User: The lone tryptophan of a TPR repeat-containing protein from Reichenbachiella lies in a mostly helical site, and I have a nanobody design for that surface.

Target: MKRVSILLLAIVTQGQVMAQAPSLDQAHGLLSEGYLEEALDMFNDLEKTNNNNPEFFFLRGSCLSELGENENAIVDLNVSISLDNKNADAFYQRGFAYFTIGDSQMALKDFNQAIVISPTYGEAYLNRGTVQYDLGNAEAACQDWQYALDAGLTLAQALIDQLCKD

Starting nanobody: QVQLQESGGGLVQPGGSLRLSCAASGLISRFGFMSWYRQAPGKERELVATTFGMGRETQYADSVKGRFTISRDNAKNTVSLQMNSLKPEDTAVYYCNLIDMRAGSDEPYWGQGTQVTVSS

This is the structural model for those sequences.
Amino acid sequence: MKRVSILLLAIVTQGQVMAQAPSLDQAHGLLSEGYLEEALDMFNDLEKTNNNNPEFFFLRGSCLSELGENENAIVDLNVSISLDNKNADAFYQRGFAYFTIGDSQMALKDFNQAIVISPTYGEAYLNRGTVQYDLGNAEAACQDWQYALDAGLTLAQALIDQLCKD
Amino acid sequence: QVQLQESGGGLVQPGGSLRLSCAASGLISRFGFMSWYRQAPGKERELVATTFGMGRETQYADSVKGRFTISRDNAKNTVSLQMNSLKPEDTAVYYCNLIDMRAGSDEPYWGQGTQVTVSS
Repeated sequence: MKRVSILLLAIVTQGQVMAQAPSLDQAHGLLSEGYLEEALDMFNDLEKTNNNNPEFFFLRGSCLSELGENENAIVDLNVSISLDNKNADAFYQRGFAYFTIGDSQMALKDFNQAIVISPTYGEAYLNRGTVQYDLGNAEAACQDWQYALDAGLTLAQALIDQLCKD
Repeated sequence: QVQLQESGGGLVQPGGSLRLSCAASGLISRFGFMSWYRQAPGKERELVATTFGMGRETQYADSVKGRFTISRDNAKNTVSLQMNSLKPEDTAVYYCNLIDMRAGSDEPYWGQGTQVTVSS
């Protein structure tokens, strides 16, 4: 089910339509299934009751990043990290958003922190390597892509094959 | 859910020009490495050109340097390959490729290909 209003899908039984209150789990489910605009609308409805919840800001920030709203994603991810500074995924997502808007130095810092928290974070190595490549550091890039490959990200092989030849 | 569609292939005389275009559909296709590969009959698929970011970084196979130019329009999610001074050796199916840095995908995305034939 790709496109249906979540309120209309809540519960329809014989005799009555029962709308369920939005929940963080429902918004997360919409995000995971790629219903990004619907997920964002639901996250925005949930903000008042989640204003001290780092997971909420992480999920909405991730949704905003996938929508290409990278400056707004960074705002939410800043809040998530201020509330919980040990979530490697939040640093990774903020690093990705920074890279997307062209701030390679901030992207590098965030990917470094994601790797400090989670030393086997393949995606963080993959994209740190890509930031290093963009900065002109080809040897560092190829090393990071190898670390991503070793962590199980077979996509890194394509980068190594394309860009790490002698 | 990213789909890549190539266009612009065709028949051309040696020394002629073609412009290939690749449109990416899908929400997350704007980022990563976009590349052109080609495959001649009986040969392995080979990298022709690649671009990254806002088009600042480009690389070319030695056989096409100075003749081919890759360009990228991030607002339209398209990548193009301008092919000048075409040779019979350039005859191949040309494929668009995306390595999407956002997704945790195990594989690049590929288009279905467009035929380029250079024949005297």

Expert: That is the target's W145, numbering each chain sequentially, nanobody included. Every structure and effect here is a prediction, and none rests on a binding measurement. Each mutant is made from, and compared with, the best design so far.

User: What does S35W do in the nanobody's CDR1?

Expert: S35 hydrogen-bonds to the target's Q162. Tryptophan is expected to reduce affinity, and no reliable binding arrangement emerges. Its ring is probably too bulky for serine's place.

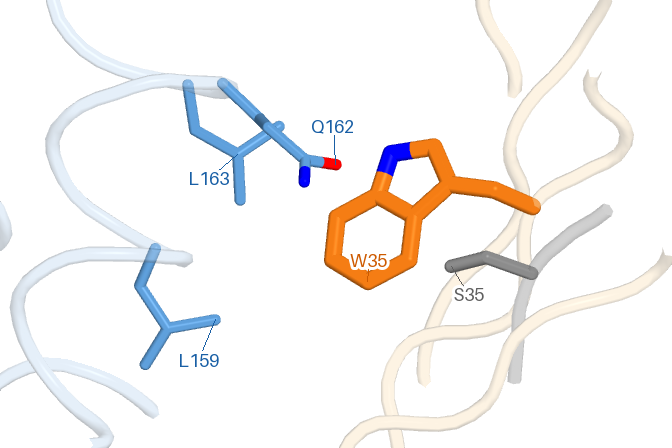
S35W near target L159, Q162 and L163, with the old side chain gray, the new one orange and target residues blue. The close-ups each come from a single predicted structure, whose polar contacts are dashed; some don't hold up in repeat predictions, and the text doesn't count them.

User: And R102F/D106N in CDR3?

Expert: R102 hydrogen-bonds to the target's S65 and rests on its F96, while D106 grazes its T154 and L155. Predicted affinity is essentially unchanged. F102 keeps only the F96 contact and N106 stays peripheral, suggesting that the S65 bonds are dispensable.

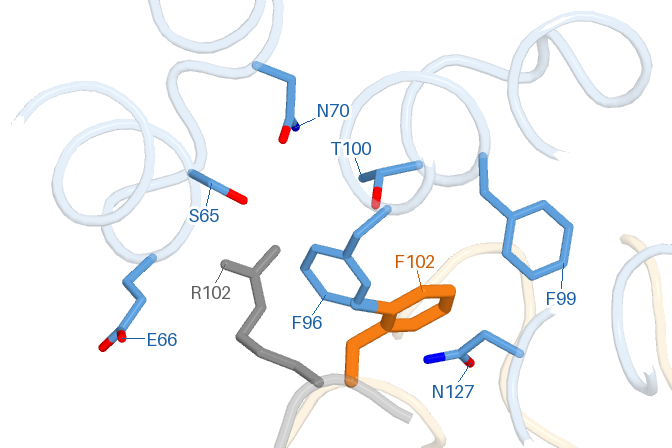
R102F with target residues including S65, E66 and F96.

User: What about R102M alone?

Expert: Replacing the same arginine, by target S65 and F96, is expected to leave affinity similar. Methionine also lies against F96, so covering that ring may be enough.

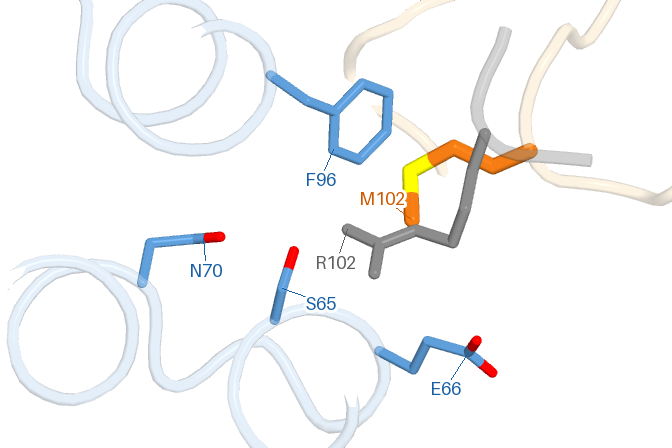
R102M beside target S65, E66, N70 and F96.

User: How does F33R fare in CDR1?

Expert: F33 nestles among the target's T130, Y133, W145, L159 and L163. Arginine is expected to reduce affinity sharply. The nanobody cannot be placed with confidence, plausibly because this largely nonpolar pocket would bury a charge.

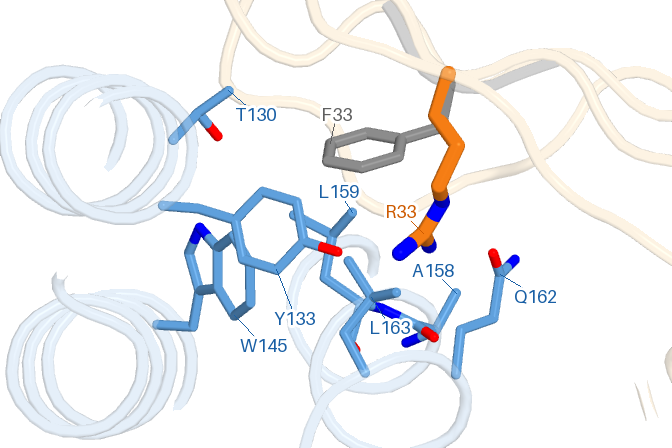
F33R laid onto the earlier design's pose, near target Y133, W145 and L159.

User: And F33P?

Expert: This removes the same ring from the target's W145 pocket, and is expected to reduce affinity greatly. Again the binding arrangement is uncertain. Proline probably leaves the pocket unfilled and may distort the backbone.

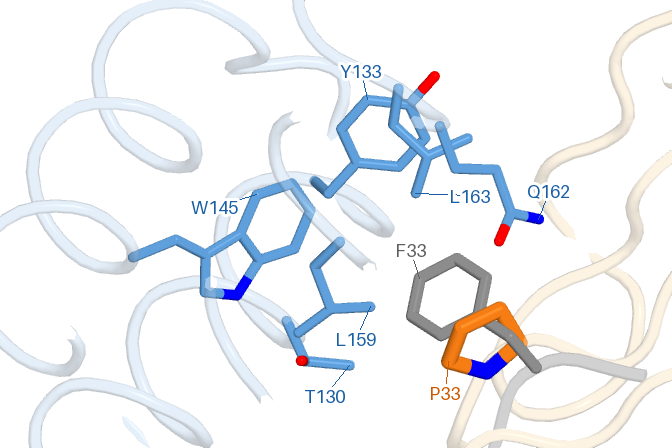
F33P with target residues including Y133, W145 and L163.

User: What happens with R56S in CDR2?

Expert: R56 forms a salt bridge with the target's D134. Little change in affinity is expected. Serine only brushes D134, and the nanobody's E57 leaves target Y133 and sits near the like-charged D134. That bridge apparently adds little.

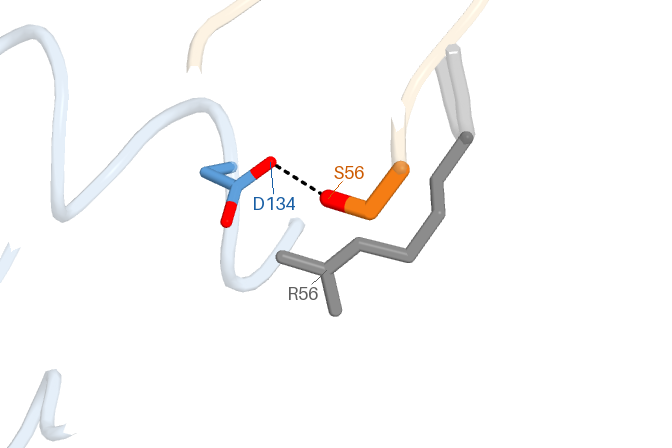
R56S beside target D134.

User: And S105I in CDR3?

Expert: S105 only skims the target's L155. Affinity is predicted to hold steady. Isoleucine gets no more contact, so its extra bulk probably goes unused, and the nanobody's R102 loses a hydrogen bond to the target's S65 backbone.

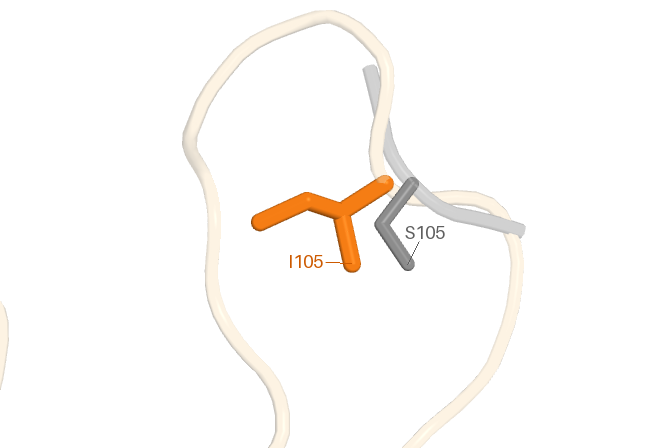
S105I, with no target residue close enough to draw.

User: What about F33L/I99L?

Expert: F33 fills the target's W145 pocket, and I99 in CDR3 meets its L155, A158 and L159. Together the substitutions are expected to reduce affinity, leaving no dependable model of the complex. Both remain hydrophobic, so shape probably matters, though neither can be blamed alone.

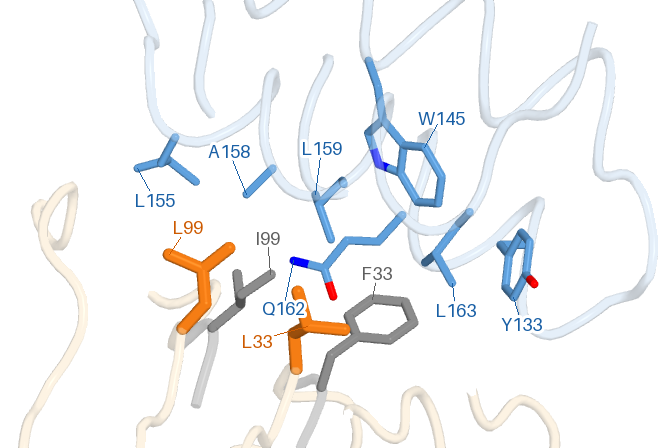
F33L/I99L near target W145, L155, A158 and L159.

User: How about F31I in CDR1?

Expert: F31 makes only glancing contact with the target's T100. Isoleucine is expected to enhance affinity, making this mutant the best design so far. I31 settles against target F96, F99 and T100, where a compact, branched side chain seems to fit better than a ring.

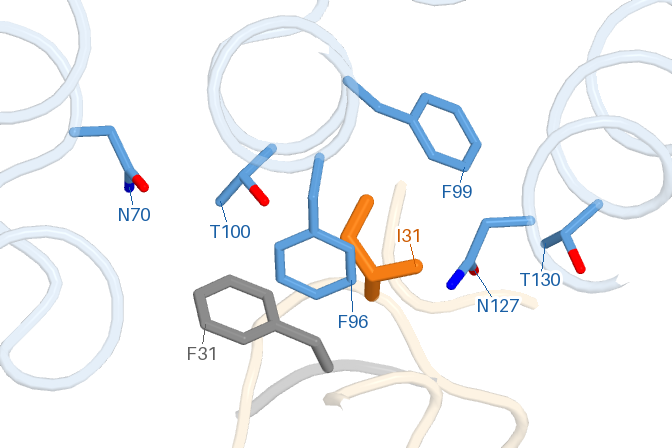
F31I with target residues including F96, F99 and T100.

User: And M54R in CDR2?

Expert: M54 hardly reaches the target's T100. This substitution is expected to enhance affinity and is kept alongside F31I. R54 forms a salt bridge with target D134, the likely source of the gain. Meanwhile target Q162 gains packing from nanobody Y37 and loses a hydrogen bond from nanobody T50.

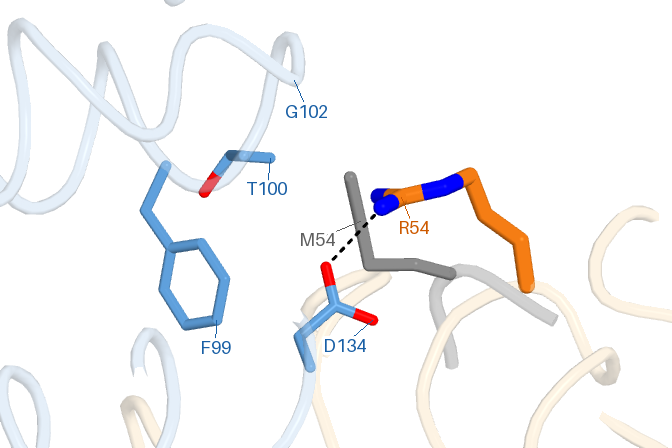
M54R near target F99, T100, G102 and D134.

User: What does M101F do in CDR3?

Expert: M101 lies against the target's L126, N127, T130 and L159, and its backbone hydrogen-bonds to N127. Phenylalanine is expected to reduce affinity severely. It touches the same residues plus L155, but the backbone bond disappears and the nanobody's F33 loses contact with T130. The rigid ring probably crowds a space that flexible methionine can follow.

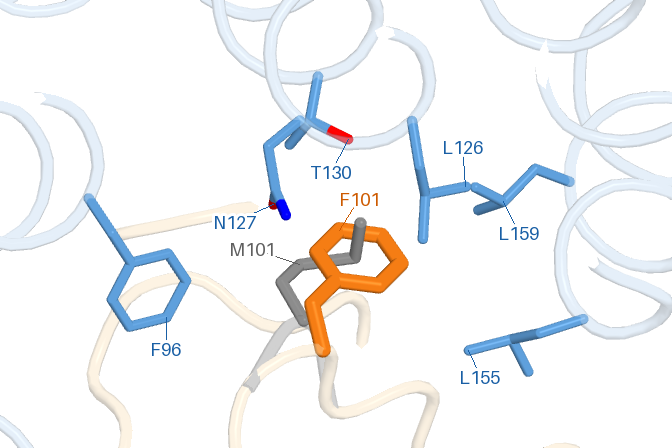
M101F among target L126, N127, T130, L155 and L159.

User: And M101Q?

Expert: With glutamine replacing that methionine between target L126 and L159, affinity is expected to fall. Q101 touches L126 and hydrogen-bonds to target T130, but loses N127 and L159. A polar tip seems a poor trade for nonpolar packing.

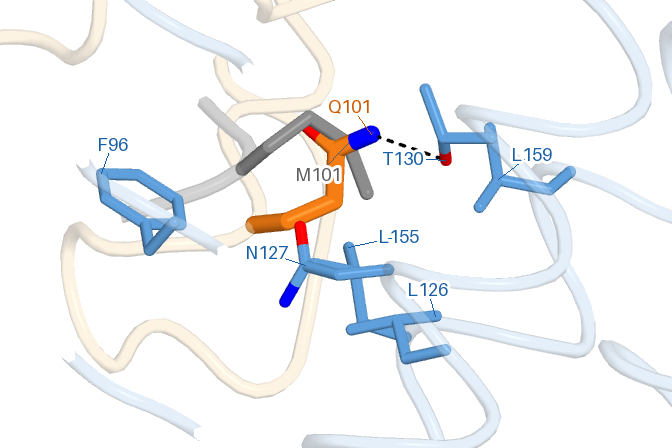
M101Q among target L126, N127, T130 and L159.

User: What about N97Q, also in CDR3?

Expert: N97 lightly touches the target's Q162. No appreciable change in affinity is predicted. The longer glutamine hydrogen-bonds to Q162, perhaps only repaying the cost of shedding water.

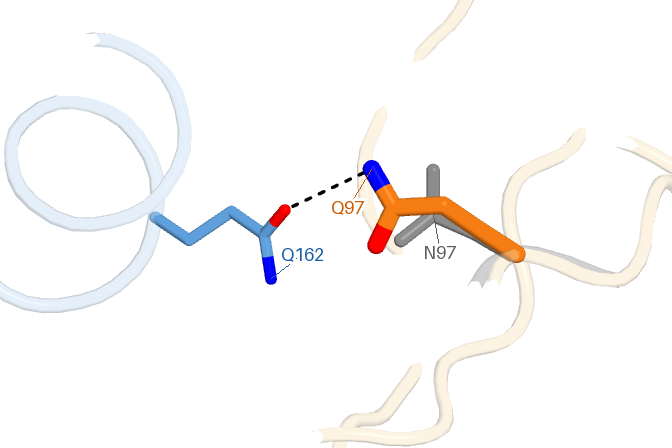
N97Q beside target Q162.

User: And G104S in the same loop?

Expert: G104 has no consistent contact with the target. Serine is expected to enhance affinity, so it joins the best design so far. It has no stable partner either, and the contacts do not explain the gain.

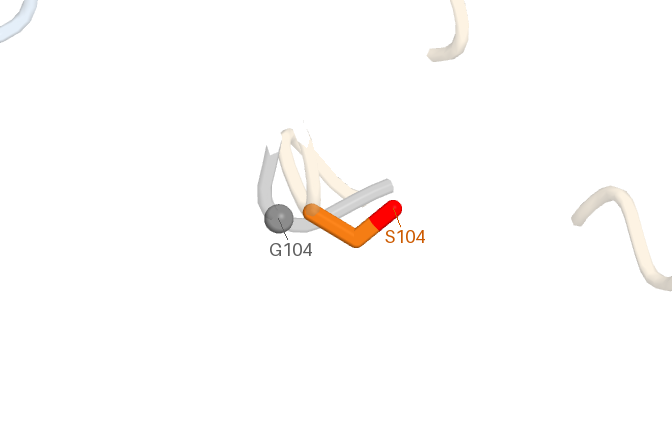
G104S, with no target residue near enough to show.

User: How does the neighboring A103P fare?

Expert: A103 sits at the fringe of the target's E123, L126 and L155. Proline is expected to reduce affinity. It meets target Y92 and F96 instead, and nanobody S104 hydrogen-bonds to target E66, but nanobody R102 lets go of S65 and E66. Since losing the S65 bonds was tolerated earlier, an unfavorable loop shape is the likelier cause.

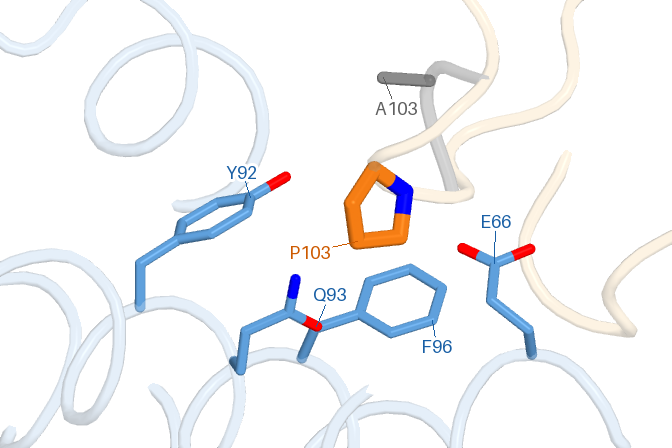
A103P, with the old binder laid onto the new pose, near target E66, Y92 and F96.

User: What about R56G/E57K in CDR2?

Expert: By now R56 has no lasting target contact, while E57 leans on the target's Y133. The pair is expected to enhance affinity and is carried forward. G56 stays out of contact, and K57 touches both Y133 and target D134. Swapping a negative charge for a positive one near that aspartate may help, but the two substitutions' shares cannot be separated.

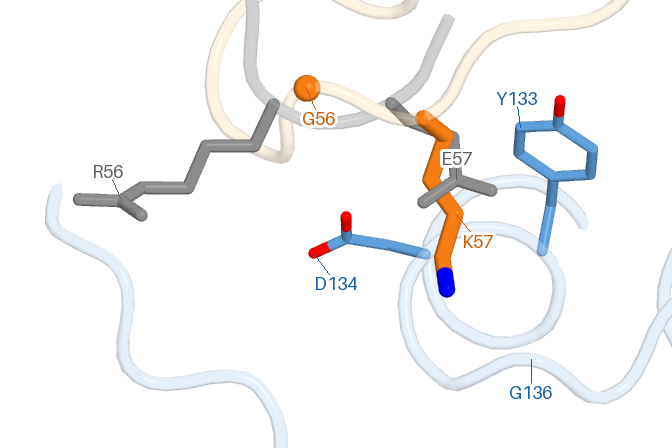
R56G/E57K near target Y133, D134 and G136.

User: And F33Y?

Expert: F33 still sits among the target's T130, Y133, W145, L159 and L163. Adding a hydroxyl is expected to reduce affinity. Y33 keeps the other contacts but loses W145, suggesting that the pocket accommodates the polar group poorly.

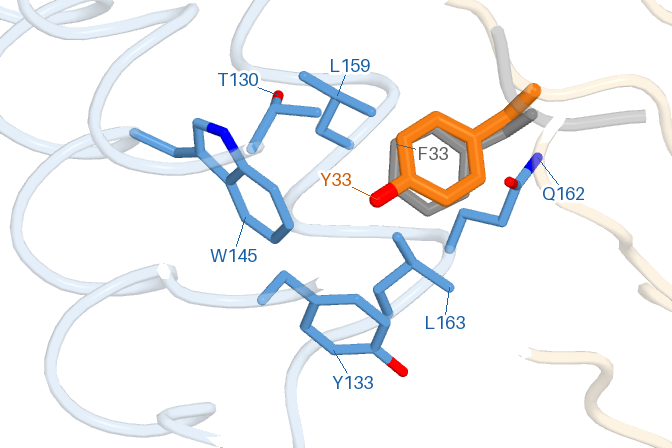
F33Y among target T130, Y133, W145, L159 and L163.

User: Which design comes out best overall?

Expert: The one carrying F31I/M54R/R56G/E57K/G104S. Together these are expected to enhance affinity greatly over the start, and the interface is modelled with confidence.

Final nanobody: QVQLQESGGGLVQPGGSLRLSCAASGLISRIGFMSWYRQAPGKERELVATTFGRGGKTQYADSVKGRFTISRDNAKNTVSLQMNSLKPEDTAVYYCNLIDMRASSDEPYWGQGTQVTVSS

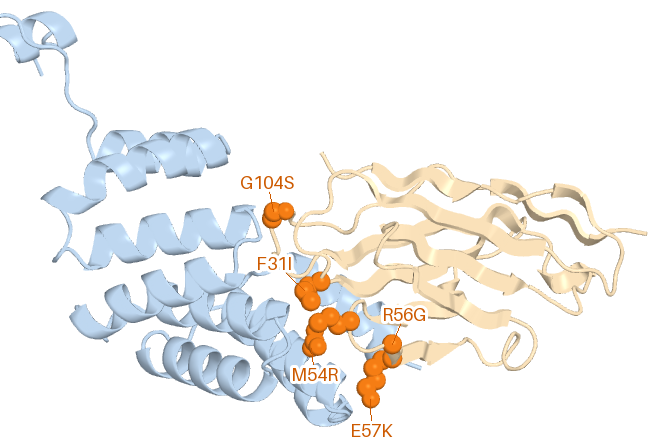
The final complex, with the target pale blue, the nanobody pale orange and side chains that differ from the start as orange spheres.

User: So what does this target want from a binder?

Expert: The predictions favor a closely fitted nonpolar core: phenylalanine at nanobody position 33 in the target's W145 pocket, flexible methionine at 101 against its L126 and L159, and isoleucine at 31 by its F99 and T100. Nanobody F52 and I99 extend that packing, though neither is varied alone.

Around the core, they favor a small hydrogen-bonding residue at 35 facing target Q162, and positive charge in CDR2 near target D134, although the R54 salt bridge does not persist in the final model. Serine is preferred at 104 for unclear reasons, while 102 accepts several side chains that cover target F96. They argue against bulk at 35, proline at 103, phenylalanine or glutamine at 101, and arginine, proline or even an added hydroxyl at 33.